# Reading an antibody interface with Toxin HicA

Target, Toxin HicA: MRKLRDIKGREVVKAFMKTGGVKRKGKGDHINIKMPNGQIITIPESKKIKIGLLKAAIRKAGLTEEEFIELL

Starting antibody Fv, with VH and VL each numbered sequentially: VH: QVQLVQSGAEVKKPGASVKVSCKGSGYTITDHDLHWVRQAPGQRLEWIGEILPDLGFGYYNQKFKGRVTLTVDISASTAYMELSSLRSEDTAVYYCARVYKDSSGLSYFDVWGQGTLVTVSS VL: DVVMTQSPLSLPVTPGEPASISCRSSQSLVDDFGKIYLNWYLQKPGQSPQLLIYGASNRFSGVPDRFSGSGSGTDFTLKISRVEAEDVGVYYCMQDLQTPFTFGQGTKVEIK

All structures and binding effects here are computed, not measured, and may be mistaken.

## Candidate 1

VH Leu52 only grazes target Arg10, and VH Gly105 has no consistent contact. Say we change VH Leu52 to Trp and VH Gly105 to Tyr. Gain, loss, or no real change in binding?

Prediction: A large gain. VH Trp52 rests against target Arg10, Val13, Lys14 and Met17, while VH Tyr105 covers target Gly28 and Asp29. VH Tyr59 adds a hydrogen bond to the target's Gly21 backbone. Both new aromatics probably fill empty space, though their shares cannot be separated. This becomes the template, the design that further substitutions build on.

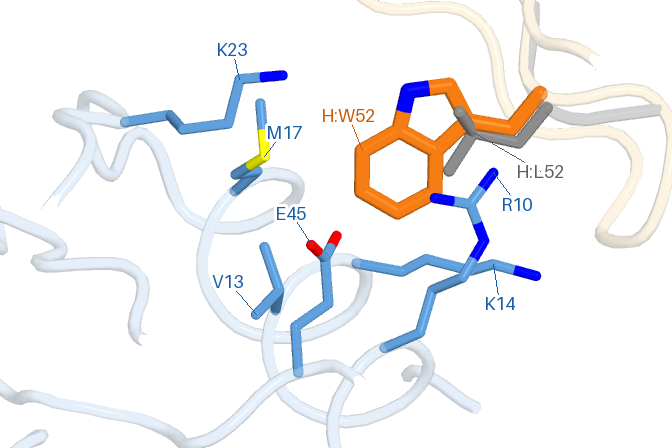
VH Leu52 to Trp, old side chain gray and new orange, with target Arg10, Val13, Lys14 and Met17 in blue. Dashes in these pictures mark polar contacts in a single prediction; the text counts only contacts that most of the models share.

## Candidate 2

VH Leu55 lies against target Arg10, Glu11 and Lys14, while VL Thr99 touches target Lys23 and pairs with its backbone. Is binding preserved with VH Leu55 to Tyr and VL Thr99 to Gln?

Prediction: No, it is greatly reduced. No reliable pose emerges, so contacts cannot explain the loss, although the larger side chains may crowd these sites.

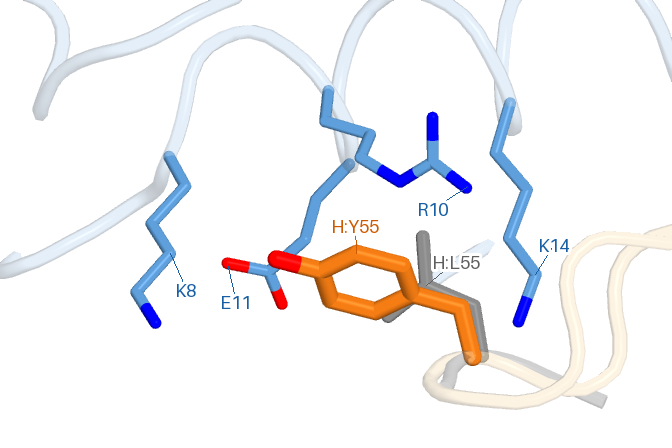
VH Leu55 to Tyr, overlaid on the template's pose, with target Arg10, Glu11 and Lys14.

## Candidate 3

VH Trp52 spans the target helix from Arg10 to Met17, and VL Thr99 adjoins target Lys23. Do VH Trp52 to Val and VL Thr99 to Phe give better affinity than the template has?

Prediction: No, far poorer affinity. The binder's placement is uncertain. Valine may cover too little helix, or phenylalanine may obstruct the backbone pairing.

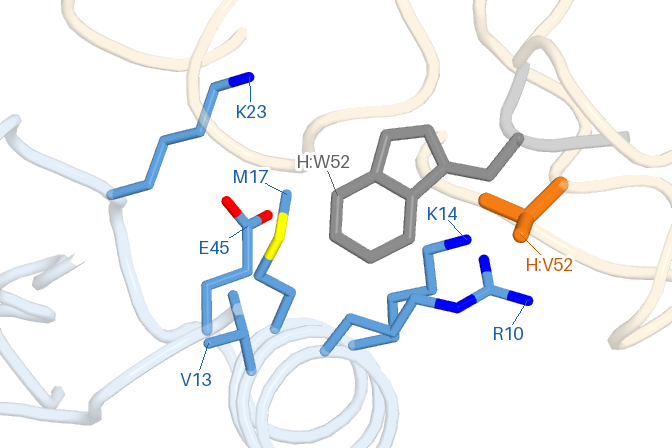
VH Trp52 to Val, with target Arg10, Val13, Lys14 and Met17.

## Candidate 4

VL Asp31 brushes target Gly26, and VL Phe101 makes no lasting contact. Do VL Asp31 to Asn and VL Phe101 to Tyr improve binding?

Prediction: Yes, an improvement. VL Asn31 hydrogen-bonds to the target's Gly26 backbone and VL Tyr101 just reaches target Lys23 and Lys25, although VL Gln27 loses its bond to target Arg24. Unlike aspartate, asparagine can donate a hydrogen bond to a backbone carbonyl, which may contribute. Both substitutions join the template.

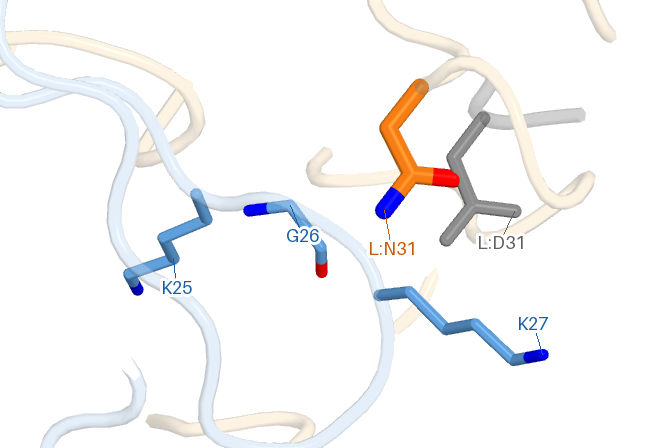
VL Asp31 to Asn, with target Lys25, Gly26 and Lys27.

## Candidate 5

VH Lys101 forms a salt bridge with target Glu45, and VL Asn31 bonds to target Gly26. Is affinity gained or lost with VH Lys101 to Arg and VL Asn31 to Ser?

Prediction: Much affinity is lost. The pose shifts, pairing VH Arg101 with target Glu11 and VL Ser31 with target Asp6, while VH Ser107 releases target Lys25. Keeping charge and polarity is apparently insufficient when side-chain reach changes.

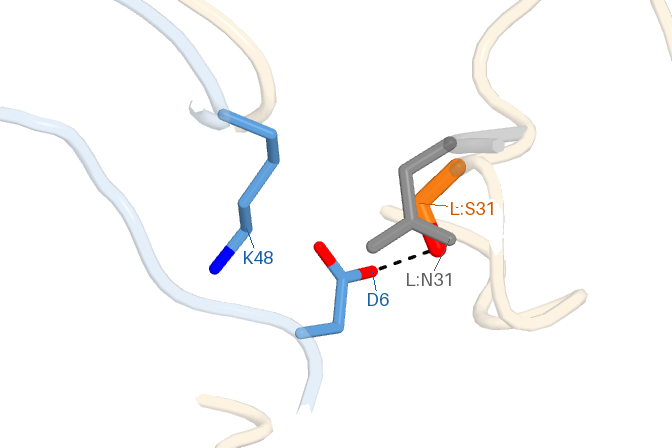
VL Asn31 to Ser, with the template overlaid on the candidate's pose, beside target Asp6 and Lys48.

## Candidate 6

VH Leu55 covers target Arg10, Glu11 and Lys14, and VL Thr99 hydrogen-bonds to the target's Lys23 backbone. Suppose we change VH Leu55 to Asn and VL Thr99 to Asp. Gain, loss, or no real change?

Prediction: A large loss. There is no dependable pose to inspect. Both substitutions remove nonpolar surface that probably suits the long carbon stems of the target's lysines and arginine.

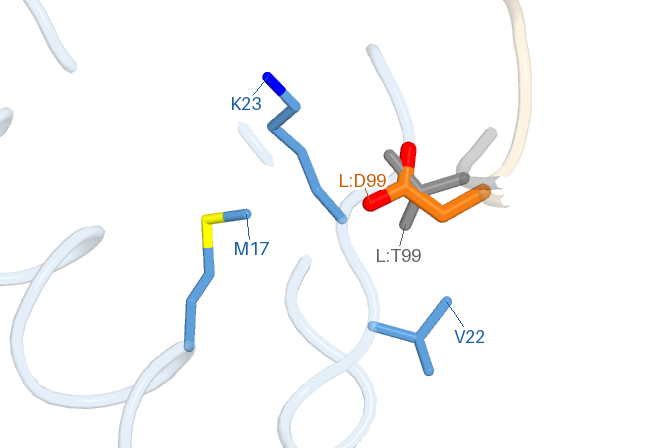
VL Thr99 to Asp, overlaid on the template's pose, with target Met17, Val22 and Lys23.

## Candidate 7

VH Asp33 and VH Glu50 form salt bridges with target Arg10 and Lys23, respectively. Is binding preserved with VH Asp33 to Tyr and VH Glu50 to Tyr?

Prediction: No, it falls sharply. The complex cannot be modelled with confidence. Neutral, bulky tyrosines cannot form those salt bridges, so lost charge pairing and crowding are both plausible causes.

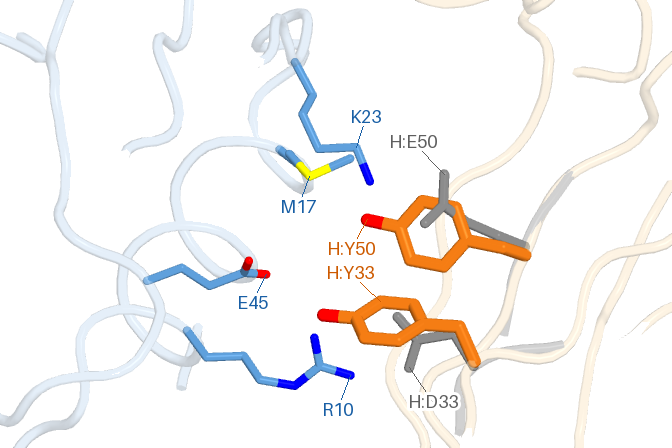
VH Asp33 to Tyr and VH Glu50 to Tyr, overlaid on the template's pose, with target Arg10 and Lys23.

## Candidate 8

VH Leu55 meets target Arg10, Glu11 and Lys14, while VH Phe57 covers target Lys14, Met17 and Lys18. Do VH Leu55 to Asp and VH Phe57 to Leu give better affinity?

Prediction: No, much poorer affinity. VH Asp55 forms salt bridges with target Lys8 and Arg10, and VH Leu57 moves to target Arg10 and Glu11. VH Tyr59 gains helix contacts, but VH Trp52 loses target Val13, Lys14 and Met17. The new charge pairs seem a poor exchange for the original packing.

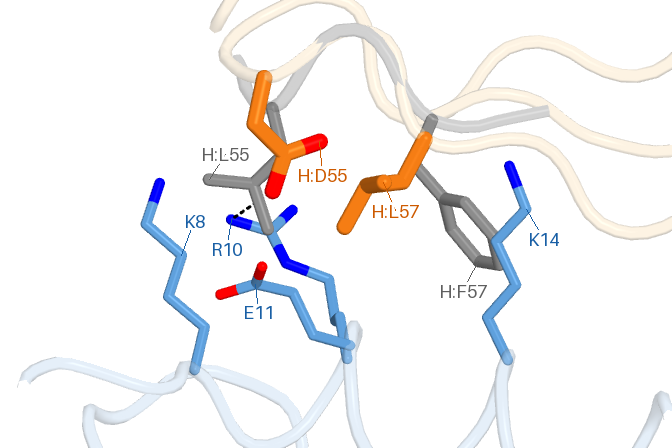
VH Leu55 to Asp and VH Phe57 to Leu, with the template overlaid on the candidate's pose, beside target Lys8, Arg10, Glu11 and Lys14.

## Candidate 9

VH Asp33 pairs with target Arg10, and VL Asp96 with target Lys25. Do VH Asp33 to Thr and VL Asp96 to Ile represent an improvement?

Prediction: No, a large regression. No convincing pose is found. Each substitution removes an acidic partner for a basic target residue, which may account for the decline.

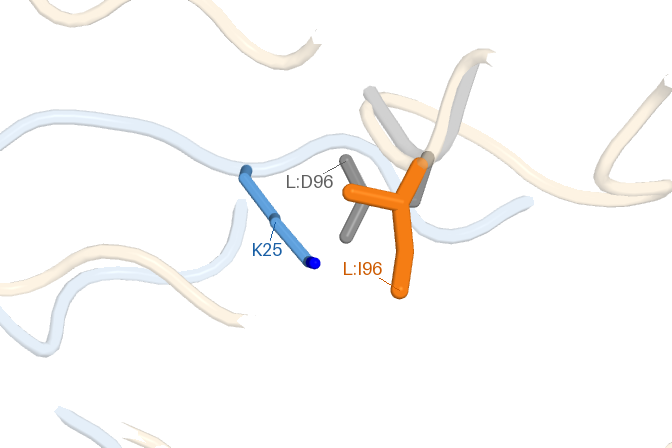
VL Asp96 to Ile, overlaid on the template's pose, with target Lys25.

## Candidate 10

VL Phe33 leans on target Lys27, and VL Gln98 touches and hydrogen-bonds to target Arg24. Does the binder gain or lose affinity with VL Phe33 to Gly and VL Gln98 to Glu?

Prediction: It gains affinity. VL Glu98 forms salt bridges with target Arg24 and Lys34 and contacts target Val22. VL Gly33 scarcely reaches target Lys27, but VL Asn31 and VL Asp32 gain hydrogen bonds to the target backbone at Lys25 and Lys27, respectively. The acid probably suits this basic patch, while glycine may let its loop settle closer. Both substitutions enter the template.

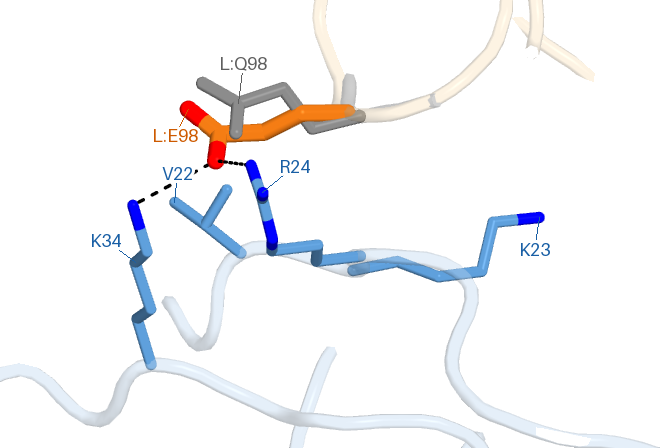
VL Gln98 to Glu, with target Val22, Arg24 and Lys34.

## Candidate 11

VH Phe57 sits on the target helix, while VL Leu97 lies along target Arg24 and Lys25. Say we change VH Phe57 to Glu and VL Leu97 to Asp. Gain, loss, or no real change?

Prediction: A large loss. In a different pose, VH Glu57 touches target Met17 and pairs with target Lys23, and VL Asp97 pairs with target Lys48. Even on this basic target, acids appear to be poor replacements for hydrophobic packing.

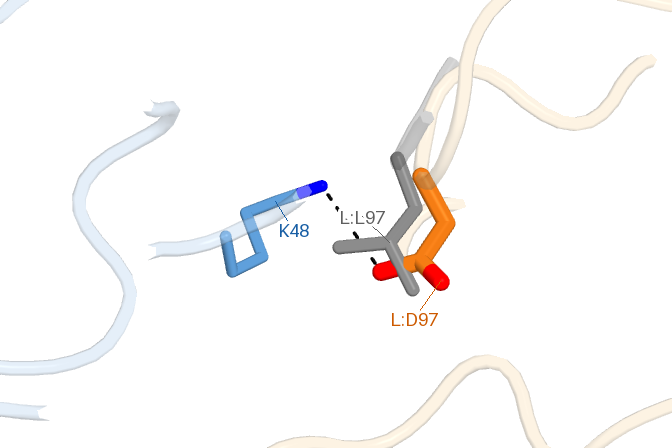
VL Leu97 to Asp, with the template overlaid on the candidate's pose, beside target Lys48.

## Candidate 12

VH Tyr59 touches target Met17 and bonds to the target's Gly21 backbone, while VL Gly33 skims target Lys27. Is binding preserved with VH Tyr59 to Trp and VL Gly33 to Asp?

Prediction: No, it is reduced. VH Trp59 keeps the methionine contact but lacks tyrosine's hydroxyl and loses the hydrogen bond. VL Asp33 presses on target Lys27, while VL Asp32 loses its contacts with target Gly26, Lys27 and Asn32. A side chain at VL position 33 may hold its neighbour away.

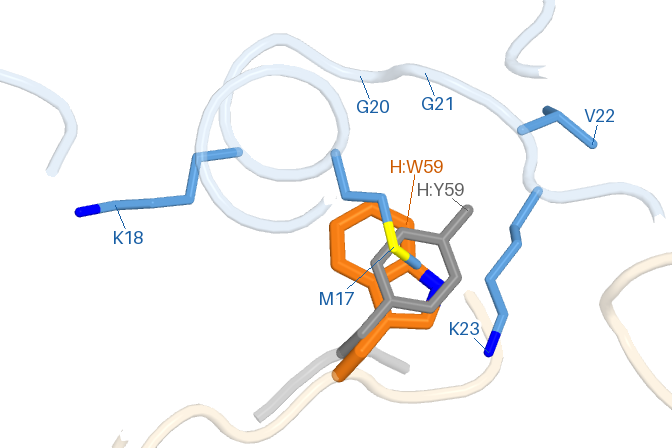
VH Tyr59 to Trp, with target Met17, Lys18 and Gly21.

## Candidate 13

VH Phe57 covers target Lys14, Met17 and Lys18, and VL Asn31 bonds to the target backbone at Lys25 and Gly26. Do VH Phe57 to Leu and VL Asn31 to Gln give better affinity?

Prediction: No, far poorer affinity. VH Leu57 contacts target Glu11 and Lys14, and VH Trp52 and VH Leu55 lose some helix contacts. VL Gln31 retains the bond to target Lys25 but not Gly26. Ring shape, amide reach or both probably matter.

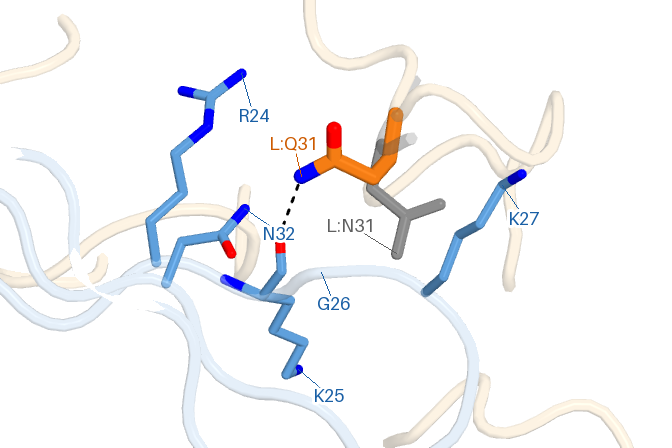
VL Asn31 to Gln, with target Lys25, Gly26 and Lys27.

## Candidate 14

Target Lys25 is held by a hydrogen bond with VH Ser107 and a salt bridge with VL Asp96. Do VH Ser107 to Arg and VL Asp96 to Asn improve binding?

Prediction: No, a severe regression. The pose is unresolved, but removing a negative charge and adding a positive one plausibly makes this site inhospitable to lysine.

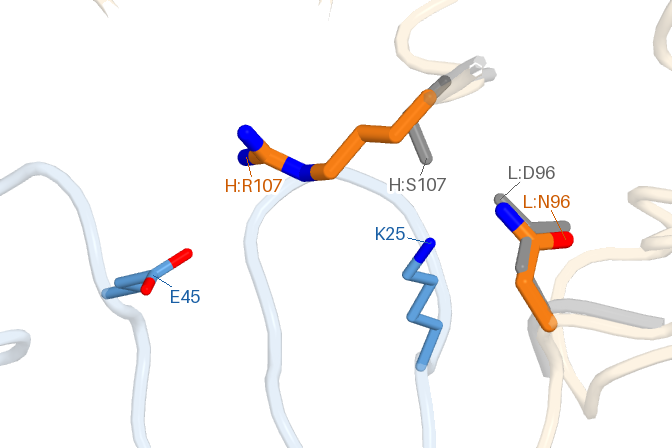
VH Ser107 to Arg and VL Asp96 to Asn, overlaid on the template's pose, with target Lys25 and Glu45.

## Candidate 15

VH Trp52 covers target Arg10, Val13, Lys14 and Met17, and VL Asp96 holds target Lys25. Is affinity gained or lost with VH Trp52 to Asp and VL Asp96 to Ala?

Prediction: Affinity is lost. VH Asp52 reaches only target Arg10, forming a salt bridge, and neighbouring contacts with target Lys14 and Met17 thin out. VL Ala96 keeps its backbone hydrogen bond but has no charge to pair. The new salt bridge may partly offset these losses.

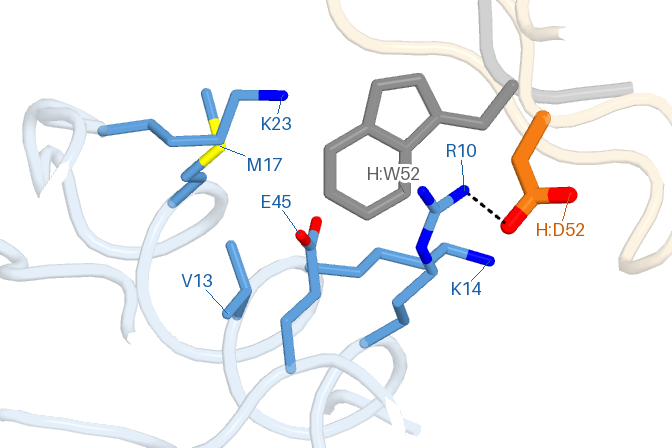
VH Trp52 to Asp, with target Arg10, Val13, Lys14 and Met17.

## Candidate 16

VH Phe57 rests on the target helix, and VL Leu97 on target Arg24 and Lys25. Suppose we change VH Phe57 to Tyr and VL Leu97 to Glu. Gain, loss, or no real change?

Prediction: A large loss. The binder sits differently, with VH Tyr57 against target Met17 and Lys23, and VL Glu97 grazing target Ser46, Lys47 and Lys48. As in Candidate 11, an acid at VL position 97 is suspect, but both candidates also replace VH Phe57.

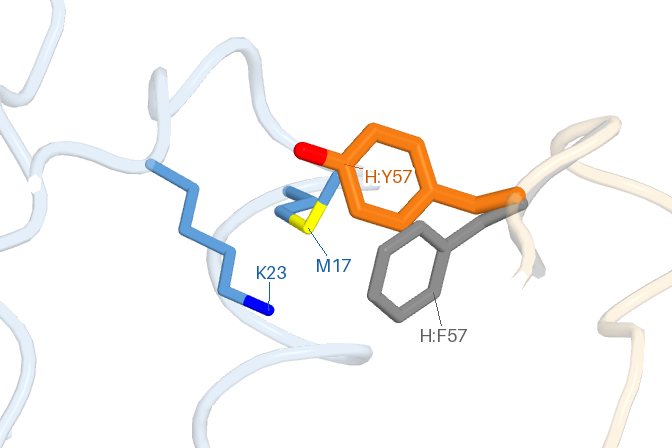
VH Phe57 to Tyr, with the template overlaid on the candidate's pose, beside target Met17 and Lys23.

## Candidate 17

VL Asp96 pairs with target Lys25, and VL Glu98 with target Arg24 and Lys34. Is binding preserved with VL Asp96 to Asn and VL Glu98 to Gln?

Prediction: No, it drops steeply. No trustworthy pose remains. These amides resemble the acids in shape, which points to lost charge as the likely cause.

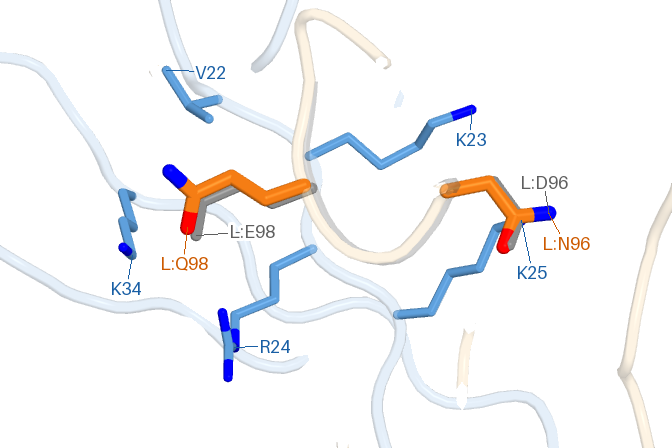
VL Asp96 to Asn and VL Glu98 to Gln, overlaid on the template's pose, with target Arg24, Lys25 and Lys34.

## Candidate 18

VH Leu55 and VH Phe57 together line the target helix from Arg10 to Lys18. Do VH Leu55 to Thr and VH Phe57 to Lys give better affinity than the template has?

Prediction: No, much poorer affinity. The pose shifts, neither new residue holds a contact, and VH Trp52 loses target Val13, Lys14 and Met17. Threonine may be too short, and the basic helix may repel lysine.

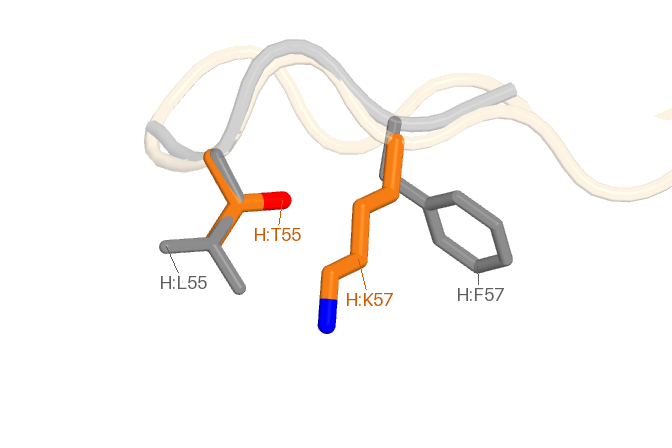
VH Leu55 to Thr and VH Phe57 to Lys, with the template overlaid on the candidate's pose.

## What the predictions favor

Candidate 10, which also carries the substitutions of Candidates 1 and 4, is the best design overall. Its interface is confidently modelled, and it is predicted to bind far better than the start.

Final sequence: VH: QVQLVQSGAEVKKPGASVKVSCKGSGYTITDHDLHWVRQAPGQRLEWIGEIWPDLGFGYYNQKFKGRVTLTVDISASTAYMELSSLRSEDTAVYYCARVYKDSSYLSYFDVWGQGTLVTVSS VL: DVVMTQSPLSLPVTPGEPASISCRSSQSLVNDGGKIYLNWYLQKPGQSPQLLIYGASNRFSGVPDRFSGSGSGTDFTLKISRVEAEDVGVYYCMQDLETPYTFGQGTKVEIK

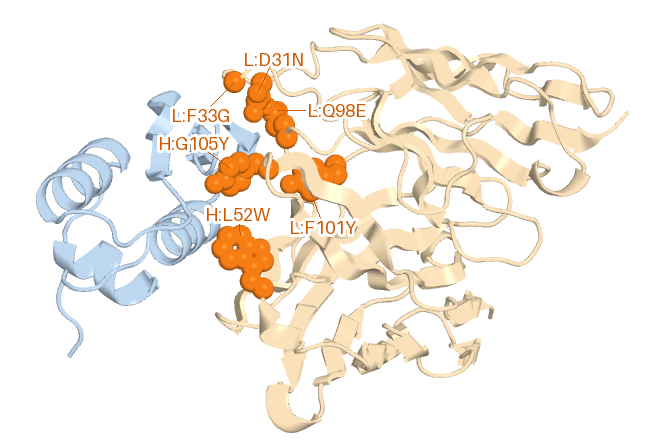
The final complex, target pale blue and binder pale orange, with side chains that differ from the start as orange spheres.

Because substitutions come in pairs, preferences at single positions are inferences. Along the target helix, the predictions favor broad hydrophobic cover from VH Trp52, Leu55 and Phe57, with VH Tyr59 bonding to the adjacent backbone.

They favor acids at particular places: VH Asp33 and Asp54 for target Arg10, VH Glu50 for target Lys23, VL Asp96 for target Lys25, and VL Glu98 for target Arg24 and Lys34. VH Lys101 complements target Glu45, and the small, polar VH Ser107 helps hold target Lys25.

Along the target's strand and loop from Lys23 to Asp29, they favor a close fit. VL Leu97 and Thr99 provide packing and backbone pairing, VL Asn31 and Asp32 provide hydrogen bonds beside a compact VL Gly33, and VH Tyr105 supplies an aromatic face.

They argue against neutralizing the paired acids, trading hydrophobic contacts for extra charge, or assuming that a similar side chain will fit equally well.